# Reading a minibinder's interface with a bacterial acyltransferase

The binder covers two neighbouring features of this bacterial acyltransferase: a strand near the start of the chain, and a helical surface that runs from leucine and phenylalanine side chains to a cluster of charged ones.

Target sequence: MMKKKLIRIFCQLGIDVLFERFTLFIEQCKADRLKRKVDNFNFVNQGEGGFTIAGEISNFEMGKGSHIKSNTFIECSGGVKIGQYFHTGRGLTIFSTSHSWKDGEYIPYGKETILKPVEIGDFVWFGANVTVLPGSVVGEGVVVGAGSVVRGVIPPYTVVAGNPAVEVSTRDIDNFKKLKSLELFY

Starting minibinder, 94 residues: MDEERLEEVAEEYLEQLLERLGIEDVDDVLAFAAPKDPNENGNPEKMVALFQIEGKLYLAIGDFENAEVTEIEVGETDEEIEALEMRGLAYLMS

Predicted structure:
Amino acid sequence: MMKKKLIRIFCQLGIDVLFERFTLFIEQCKADRLKRKVDNFNFVNQGEGGFTIAGEISNFEMGKGSHIKSNTFIECSGGVKIGQYFHTGRGLTIFSTSHSWKDGEYIPYGKETILKPVEIGDFVWFGANVTVLPGSVVGEGVVVGAGSVVRGVIPPYTVVAGNPAVEVSTRDIDNFKKLKSLELFY
Amino acid sequence: MDEERLEEVAEEYLEQLLERLGIEDVDDVLAFAAPKDPNENGNPEKMVALFQIEGKLYLAIGDFENAEVTEIEVGETDEEIEALEMRGLAYLMS
Repeated sequence: MMKKKLIRIFCQLGIDVLFERFTLFIEQCKADRLKRKVDNFNFVNQGEGGFTIAGEISNFEMGKGSHIKSNTFIECSGGVKIGQYFHTGRGLTIFSTSHSWKDGEYIPYGKETILKPVEIGDFVWFGANVTVLPGSVVGEGVVVGAGSVVRGVIPPYTVVAGNPAVEVSTRDIDNFKKLKSLELFY
Repeated sequence: MDEERLEEVAEEYLEQLLERLGIEDVDDVLAFAAPKDPNENGNPEKMVALFQIEGKLYLAIGDFENAEVTEIEVGETDEEIEALEMRGLAYLMS
């Protein structure tokens, strides 16, 4: 007995619709493969582009209630840790490795890969098309505006935007902690 | 098109796949049928079904009228899975 309702489409309905249906099914298969290796992994399709987690997958962690969306690229060789209840728009990019440009023996950069772990805290919200640079630490409850480039340490409960992302506002910290103590999580 | 018939053929494709692989269950299924000439209205003659089993993608292609799988391929890597997409589409459009 089939566990899922079959979808049928004849070619007279258009090749692009058929291709889209195949692609969405395949992206779910790839996400399900990854769930076998990464606890709490969750991919939510939003448009095109799928996702890529490149590097040593054992260095990638995701907390419960979190997700990534379409057109996401995460290079995790240097370590990428995502906390609980992380929400993001599509187009997320994370790099966790770099090369020496200052003290290396070669131009444009040194041959050796430098590992720079990325940490994203609990209850963080990213807008679409955020880029996270190697070594970034994003505190609990941070909000990052769409299109921002995150580097360095972002203090908890701040709202940041831009390239580089800088503080533009602060959360109502008392309200945040109240909701957290009541476990009112989305 | 007869949705009930399509579902019956897809179930028969699934049974053939599971028997051939010695597997008892599947995670998800997506199936399409097409006439011999994709540019004409007609009775379906070709069928493609995609089966997800424990993170692997299986492509079963064959004859819709006789509910007969003629070829099965498996994809385990992202590149192999993407190649099965193109193969299934090409078969439906051939």

All structures and outcomes here are computed predictions, plausible but untested by experiment. Each step alters the template, the best design so far. Substituted residues are always the binder's, and the partners they contact are the target's.

## Step 1

What happens on changing aspartate 2 to serine, glutamine 52 to tyrosine and leucine 89 to methionine?

Result: The design ranks far worse. In the template, Gln52 on strand 2 hydrogen-bonds to Asp32 and the Cys29 backbone, Leu89 on helix 2 meets Leu18, Phe19 and Phe22, and Asp2 has no steady partner. The variant cannot be placed reliably, leaving the cause open.

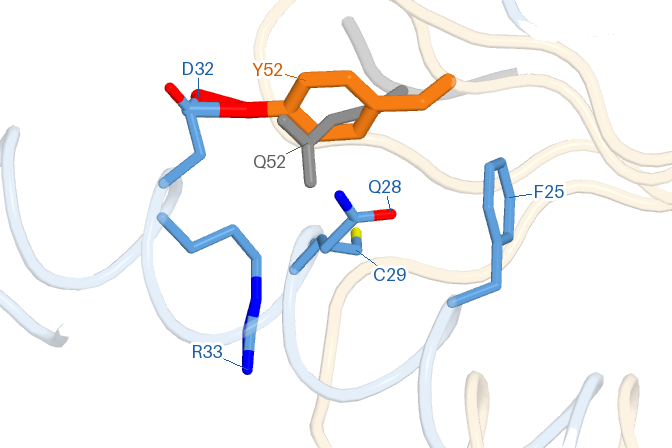
Glutamine 52 (gray) to tyrosine (orange), with target Cys29, Asp32 and Arg33 in blue. Throughout, dashed lines are the polar contacts of just the one model drawn; the text counts only contacts that most of the models share.

## Step 2

How does phenylalanine 32 to proline fare in strand 1?

Result: Computed binding goes down sharply. Phe32 rests against Ile9, Leu18, Arg21 and Phe22, bridging the target's strand and helix. Proline yields no dependable pose, probably because it removes the ring and distorts the binder's strand.

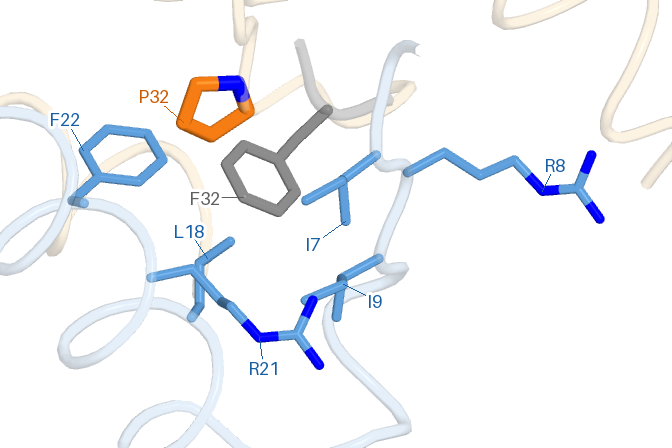
Phenylalanine 32 to proline, overlaid on the template's pose by target Ile9, Leu18 and Phe22.

## Step 3

What about its neighbour, alanine 31 to arginine?

Result: The predicted effect is strongly negative. Ala31 only grazes Leu6, Ile7 and Arg8. The variant's placement is uncertain, but a long, charged side chain may not fit beside that strand.

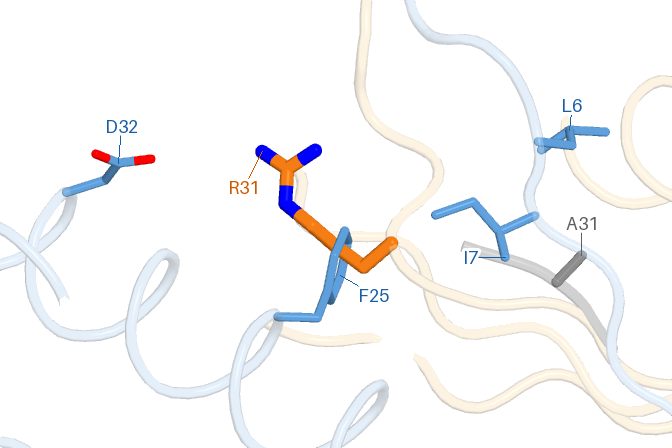
Alanine 31 to arginine, overlaid on the template's pose by target Leu6 and Ile7.

## Step 4

And phenylalanine 32 to glutamate?

Result: A weaker binder is expected. No clear pose emerges; a carboxylate presumably suits the greasy surroundings of Ile9, Leu18 and Phe22 poorly, even with Arg21 nearby.

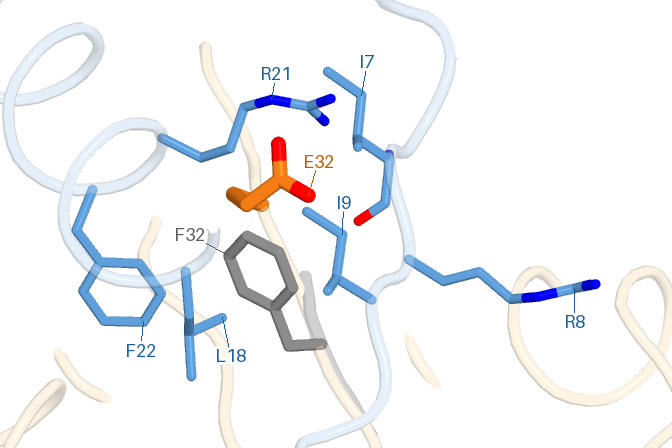
Phenylalanine 32 to glutamate, overlaid on the template's pose by target Leu18, Arg21 and Phe22.

## Step 5

What follows from glutamate 54 to aspartate, glutamate 85 to serine and leucine 89 to phenylalanine?

Result: This ranks far worse. Loop residue Glu54 brushes Arg36, while Glu85 hydrogen-bonds to Thr23 and, like Leu89, covers Phe19 and Phe22. Without a trustworthy new pose, the contacts cannot explain the loss.

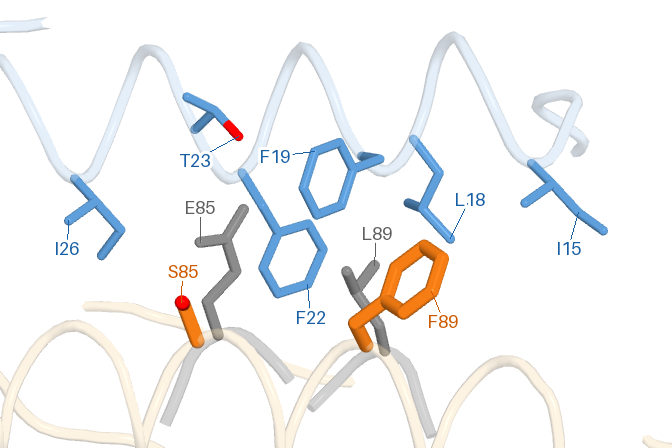
Leucine 89 to phenylalanine and glutamate 85 to serine, near target Phe19, Phe22 and Thr23.

## Step 6

How do aspartate 25 to isoleucine, leucine 30 to isoleucine and glycine 55 to lysine perform?

Result: They are predicted to be very harmful. Asp25 touches Lys3, Leu30 lies against Arg21 and Phe25, and Gly55 skims Cys29 and Arg33. The new pose is unresolved, though Arg33 might repel a lysine.

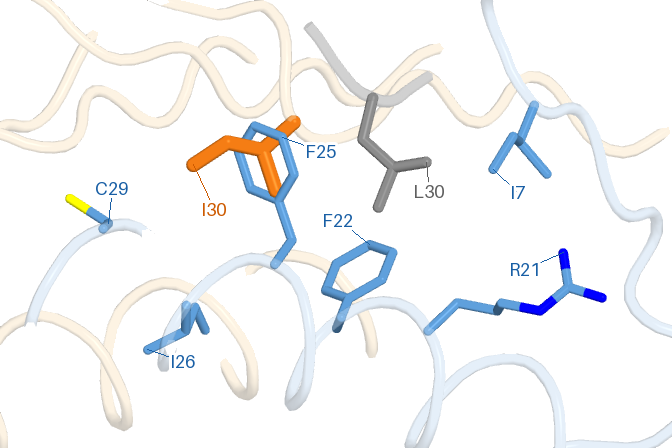
Leucine 30 to isoleucine, overlaid on the template's pose by target Arg21 and Phe25.

## Step 7

What of leucine 6 to glutamate, alanine 34 to tyrosine and leucine 57 to tyrosine?

Result: Computed binding drops steeply. Binder Leu6 hardly reaches Arg8, Ala34 has no steady partner, and Leu57 on strand 3 contacts Phe25. Disturbed hydrophobic packing is plausible, but no reliable pose shows it.

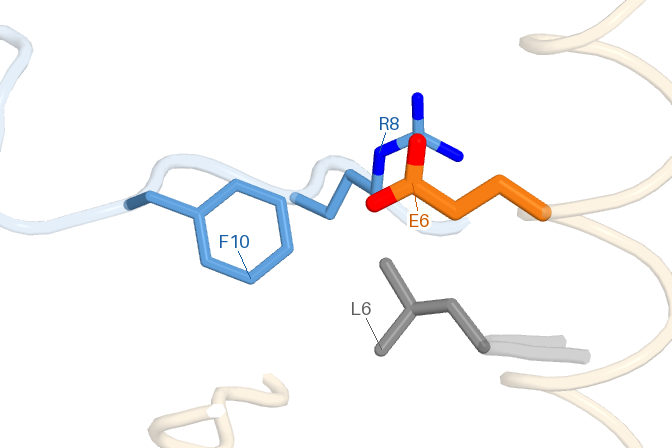
Leucine 6 to glutamate, overlaid on the template's pose by target Arg8 and Phe10.

## Step 8

Where do alanine 31 to glycine, phenylalanine 32 to tyrosine and glutamate 54 to aspartate lead?

Result: A much weaker binder is expected, and its placement is unclear. Glycine may loosen strand 1, or tyrosine may bury an unpaired hydroxyl near target Phe22. The starting design remains the template.

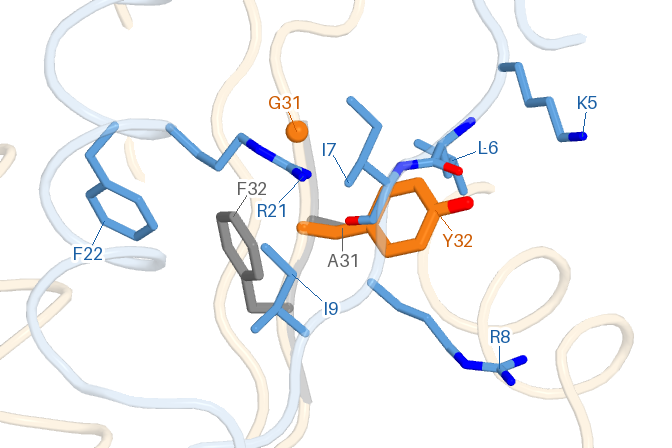
Phenylalanine 32 to tyrosine and alanine 31 to glycine, overlaid on the template's pose by target Ile7, Ile9 and Phe22.

## Step 9

How does helix 2 respond to isoleucine 81 to phenylalanine, glutamate 85 to serine and leucine 89 to methionine?

Result: The design ranks better and becomes the template. Where Ile81 reaches only Ile26, Phe81 also meets Cys29, Lys30 and Arg33. Ser85 keeps Ile26 but gives up Phe19, Phe22 and the hydrogen bonds to Thr23, while Met89 retains leucine's partners. The ring's broader coverage may outweigh those losses, although no substitution is isolated.

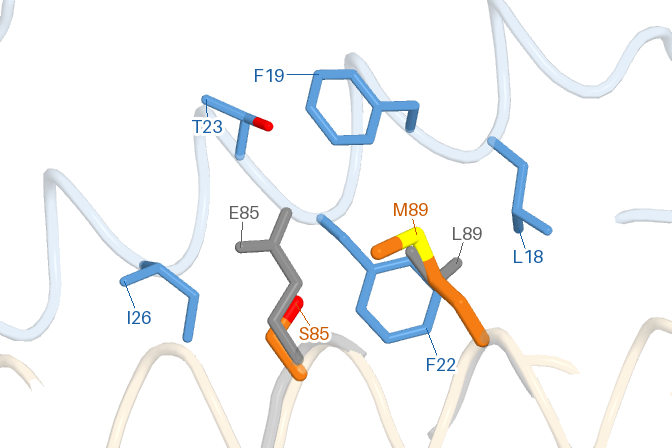
Leucine 89 to methionine and glutamate 85 to serine, near target Phe19, Phe22 and Ile26.

## Step 10

What comes of leucine 30 to methionine, alanine 34 to glycine and glutamate 54 to aspartate?

Result: The predicted effect is positive, and all three carry forward. Met30 keeps Phe25 and trades Arg8 for Phe22; position 34 stays peripheral. Glu54 merely leans on Arg36, whereas the shorter Asp54 forms a salt bridge with it, a possible source of the gain.

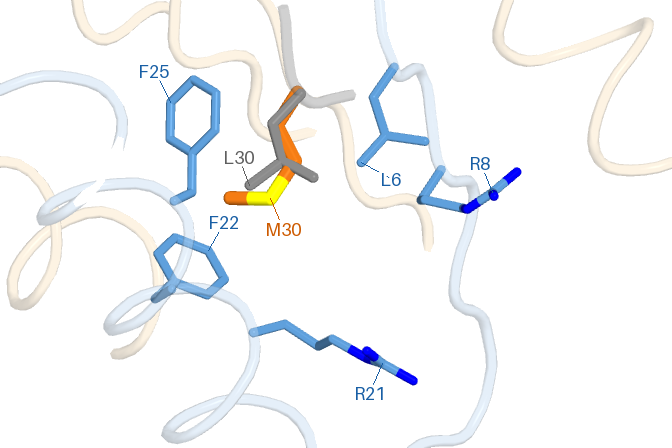
Leucine 30 to methionine, near target Arg8, Phe22 and Phe25.

## Step 11

What does glutamine 52 to tyrosine do alone?

Result: Computed binding goes up, and Tyr52 joins the template. Glutamine offers a hydrogen bond to the Cys29 backbone. Tyrosine lies along Cys29, Asp32 and Arg33, hydrogen-bonding to Asp32 and the Arg33 backbone. A ring with a polar tip seems to suit this charged stretch, something step 1, with other substitutions and another template, does not reveal.

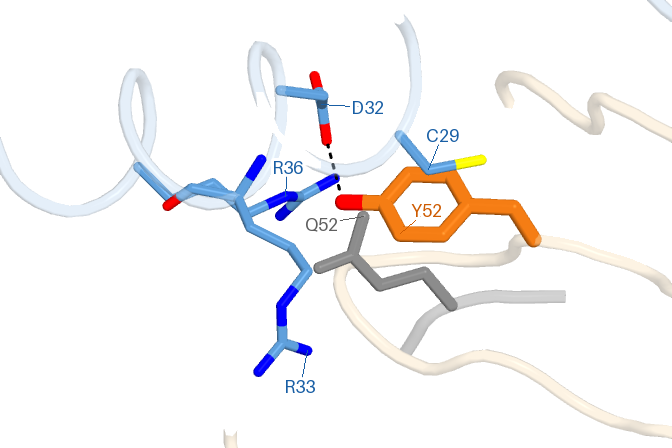
Glutamine 52 to tyrosine, near target Cys29, Asp32 and Arg33.

## Step 12

How about methionine 30 to isoleucine, alanine 33 to valine and glycine 88 to alanine?

Result: The variant ranks far worse. Position 30 exchanges Gln28 and Cys29 for Phe25, and Ala88 presses on Phe22, which glycine only skims. Val33 touches Ile9 but lacks alanine's backbone hydrogen bonds with Phe10 and Gln12, suggesting that added packing cannot replace strand pairing.

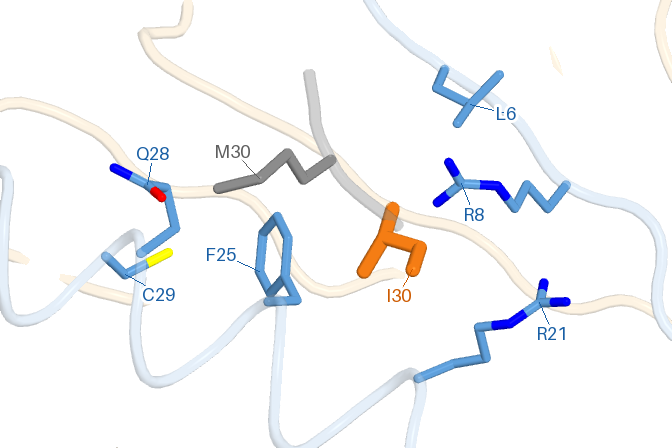
Methionine 30 to isoleucine, near target Phe25, Gln28 and Cys29.

## Step 13

What happens with glutamate 11 to arginine, tyrosine 52 to serine and methionine 89 to leucine?

Result: The predicted effect is strongly negative. Arg11 on helix 1 loses Ile9, and Leu89 loses Leu18. Ser52 scarcely reaches Cys29, apparently too short to reproduce tyrosine's packing and hydrogen bonds.

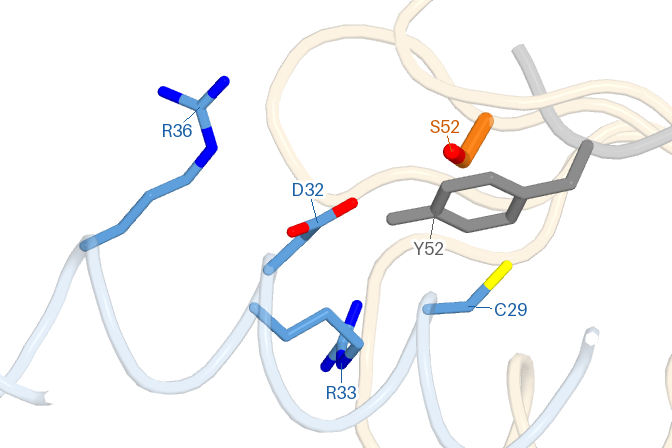
Tyrosine 52 to serine, near target Cys29, Asp32 and Arg33.

## Step 14

And serine 85 to alanine, glycine 88 to alanine and methionine 89 to phenylalanine?

Result: A much weaker binder is expected. Both alanines now settle against Phe22, and Phe89 adds Ile15. However, the pose shifts, and binder Val29 loses its backbone pairing with target Leu6. Extra bulk on helix 2 may push the binder out of alignment.

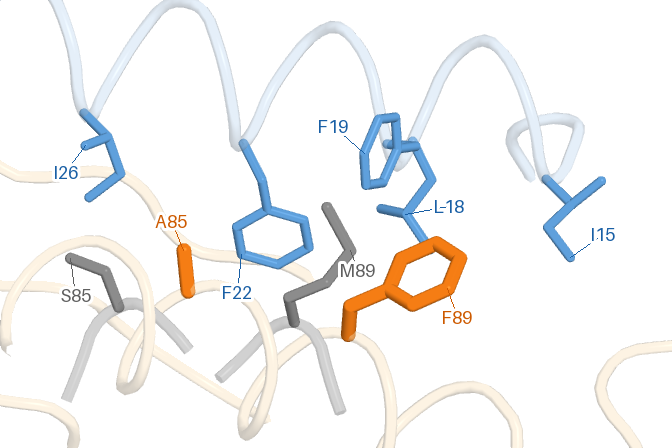
Methionine 89 to phenylalanine and serine 85 to alanine, near target Ile15, Phe22 and Ile26.

## Step 15

How do alanine 33 to asparagine, phenylalanine 81 to asparagine and leucine 92 to valine fare?

Result: They are predicted to be very harmful, with no credible pose. Ala33 pairs with the target strand, Phe81 spans Ile26 to Arg33, and Leu92 meets Leu18 and Phe22. The smaller helix 2 side chains probably sacrifice hydrophobic coverage.

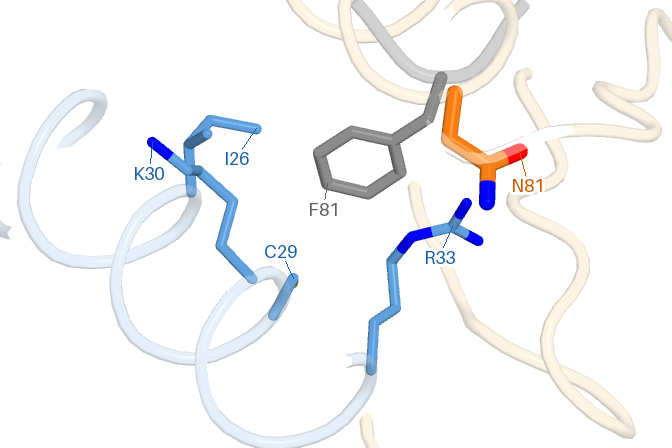
Phenylalanine 81 to asparagine, overlaid on the template's pose by target Ile26, Lys30 and Arg33.

## Step 16

What does leucine 6 to glycine do in helix 1?

Result: Computed binding goes far down. In this template, leucine sits against Cys11 and Leu13, whereas glycine only brushes Cys11. Lost packing and a floppier helix could both contribute.

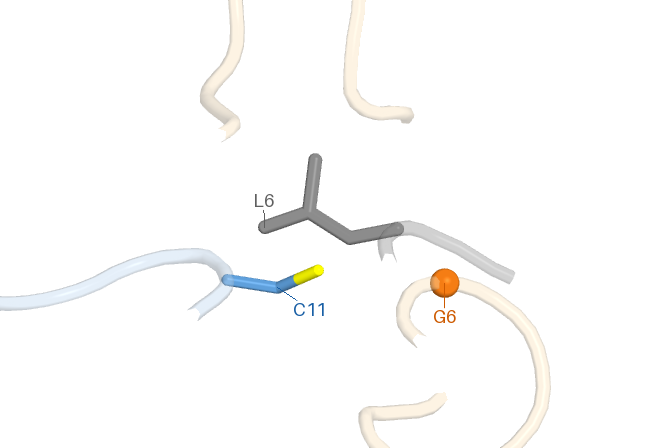
Leucine 6 to glycine near target Cys11, with the template overlaid on the new pose.

## Step 17

What of glutamate 12 to serine, methionine 86 to glutamine and methionine 89 to leucine?

Result: They are predicted to be harmless, ranking about level, so the template stays. Positions 12 and 86 have no steady partner before or after. Leu89 keeps Phe19 and Phe22 but loses Leu18, which suggests that step 13 suffers mainly from its other substitutions.

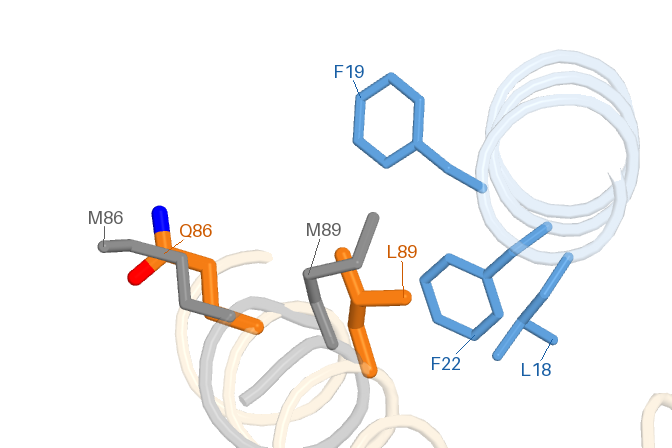
Methionine 89 to leucine and methionine 86 to glutamine, with target Leu18, Phe19 and Phe22.

## Step 18

Where do aspartate 25 to asparagine, phenylalanine 32 to glutamate and proline 35 to valine lead?

Result: The design ranks worse. Asn25 releases Lys3, and Val35 releases Leu13. Glu32 keeps Arg21, Phe22 and Phe25 but loses Phe10, Gln12 and Leu18, consistent with the preference for a hydrophobic ring in step 4.

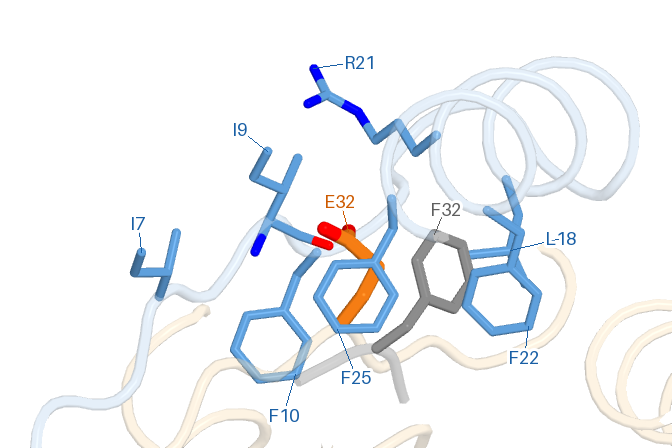
Phenylalanine 32 to glutamate, near target Phe10, Leu18 and Phe22.

## What this target wants

The best design comes from step 11 and ranks far better than the start, carrying Met30, Gly34, Tyr52, Asp54, Phe81, Ser85 and Met89.

Final sequence: MDEERLEEVAEEYLEQLLERLGIEDVDDVMAFAGPKDPNENGNPEKMVALFYIDGKLYLAIGDFENAEVTEIEVGETDEEFEALSMRGMAYLMS

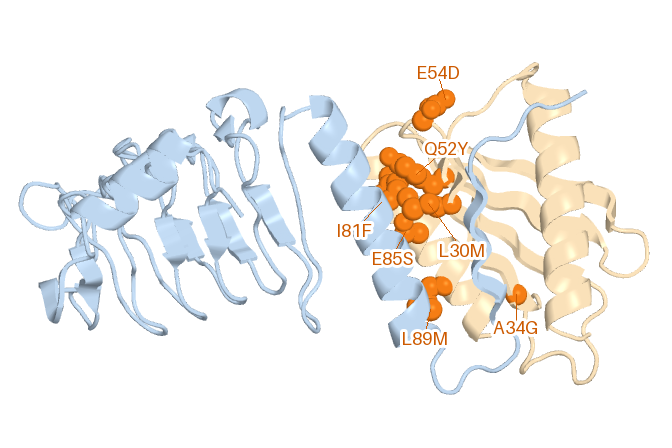
The final complex, target pale blue and binder pale orange, with side chains that differ from the start as orange spheres.

The predictions favor a binder whose Val29, Ala31 and Ala33 pair backbone to backbone with the target strand, supported by the binder's hydrophobic Leu6. Binder Phe32 bridges strand and helix, while Leu50, Leu92 and methionine or leucine at 89 cover the patch around target Phe22. Toward the helix's charged end, they favor binder Tyr52, the only gain shown alone. An aromatic ring at 81 and an aspartate at 54, facing target Arg36, look useful but improve the ranking only in combinations.

They disfavor proline or glutamate at binder position 32, arginine at 31 and glycine at 6. Less certainly, they argue against shrinking 52 or 81, enlarging 33, or crowding 88 and 89, since new side-chain contacts seem to count for little when strand pairing is lost.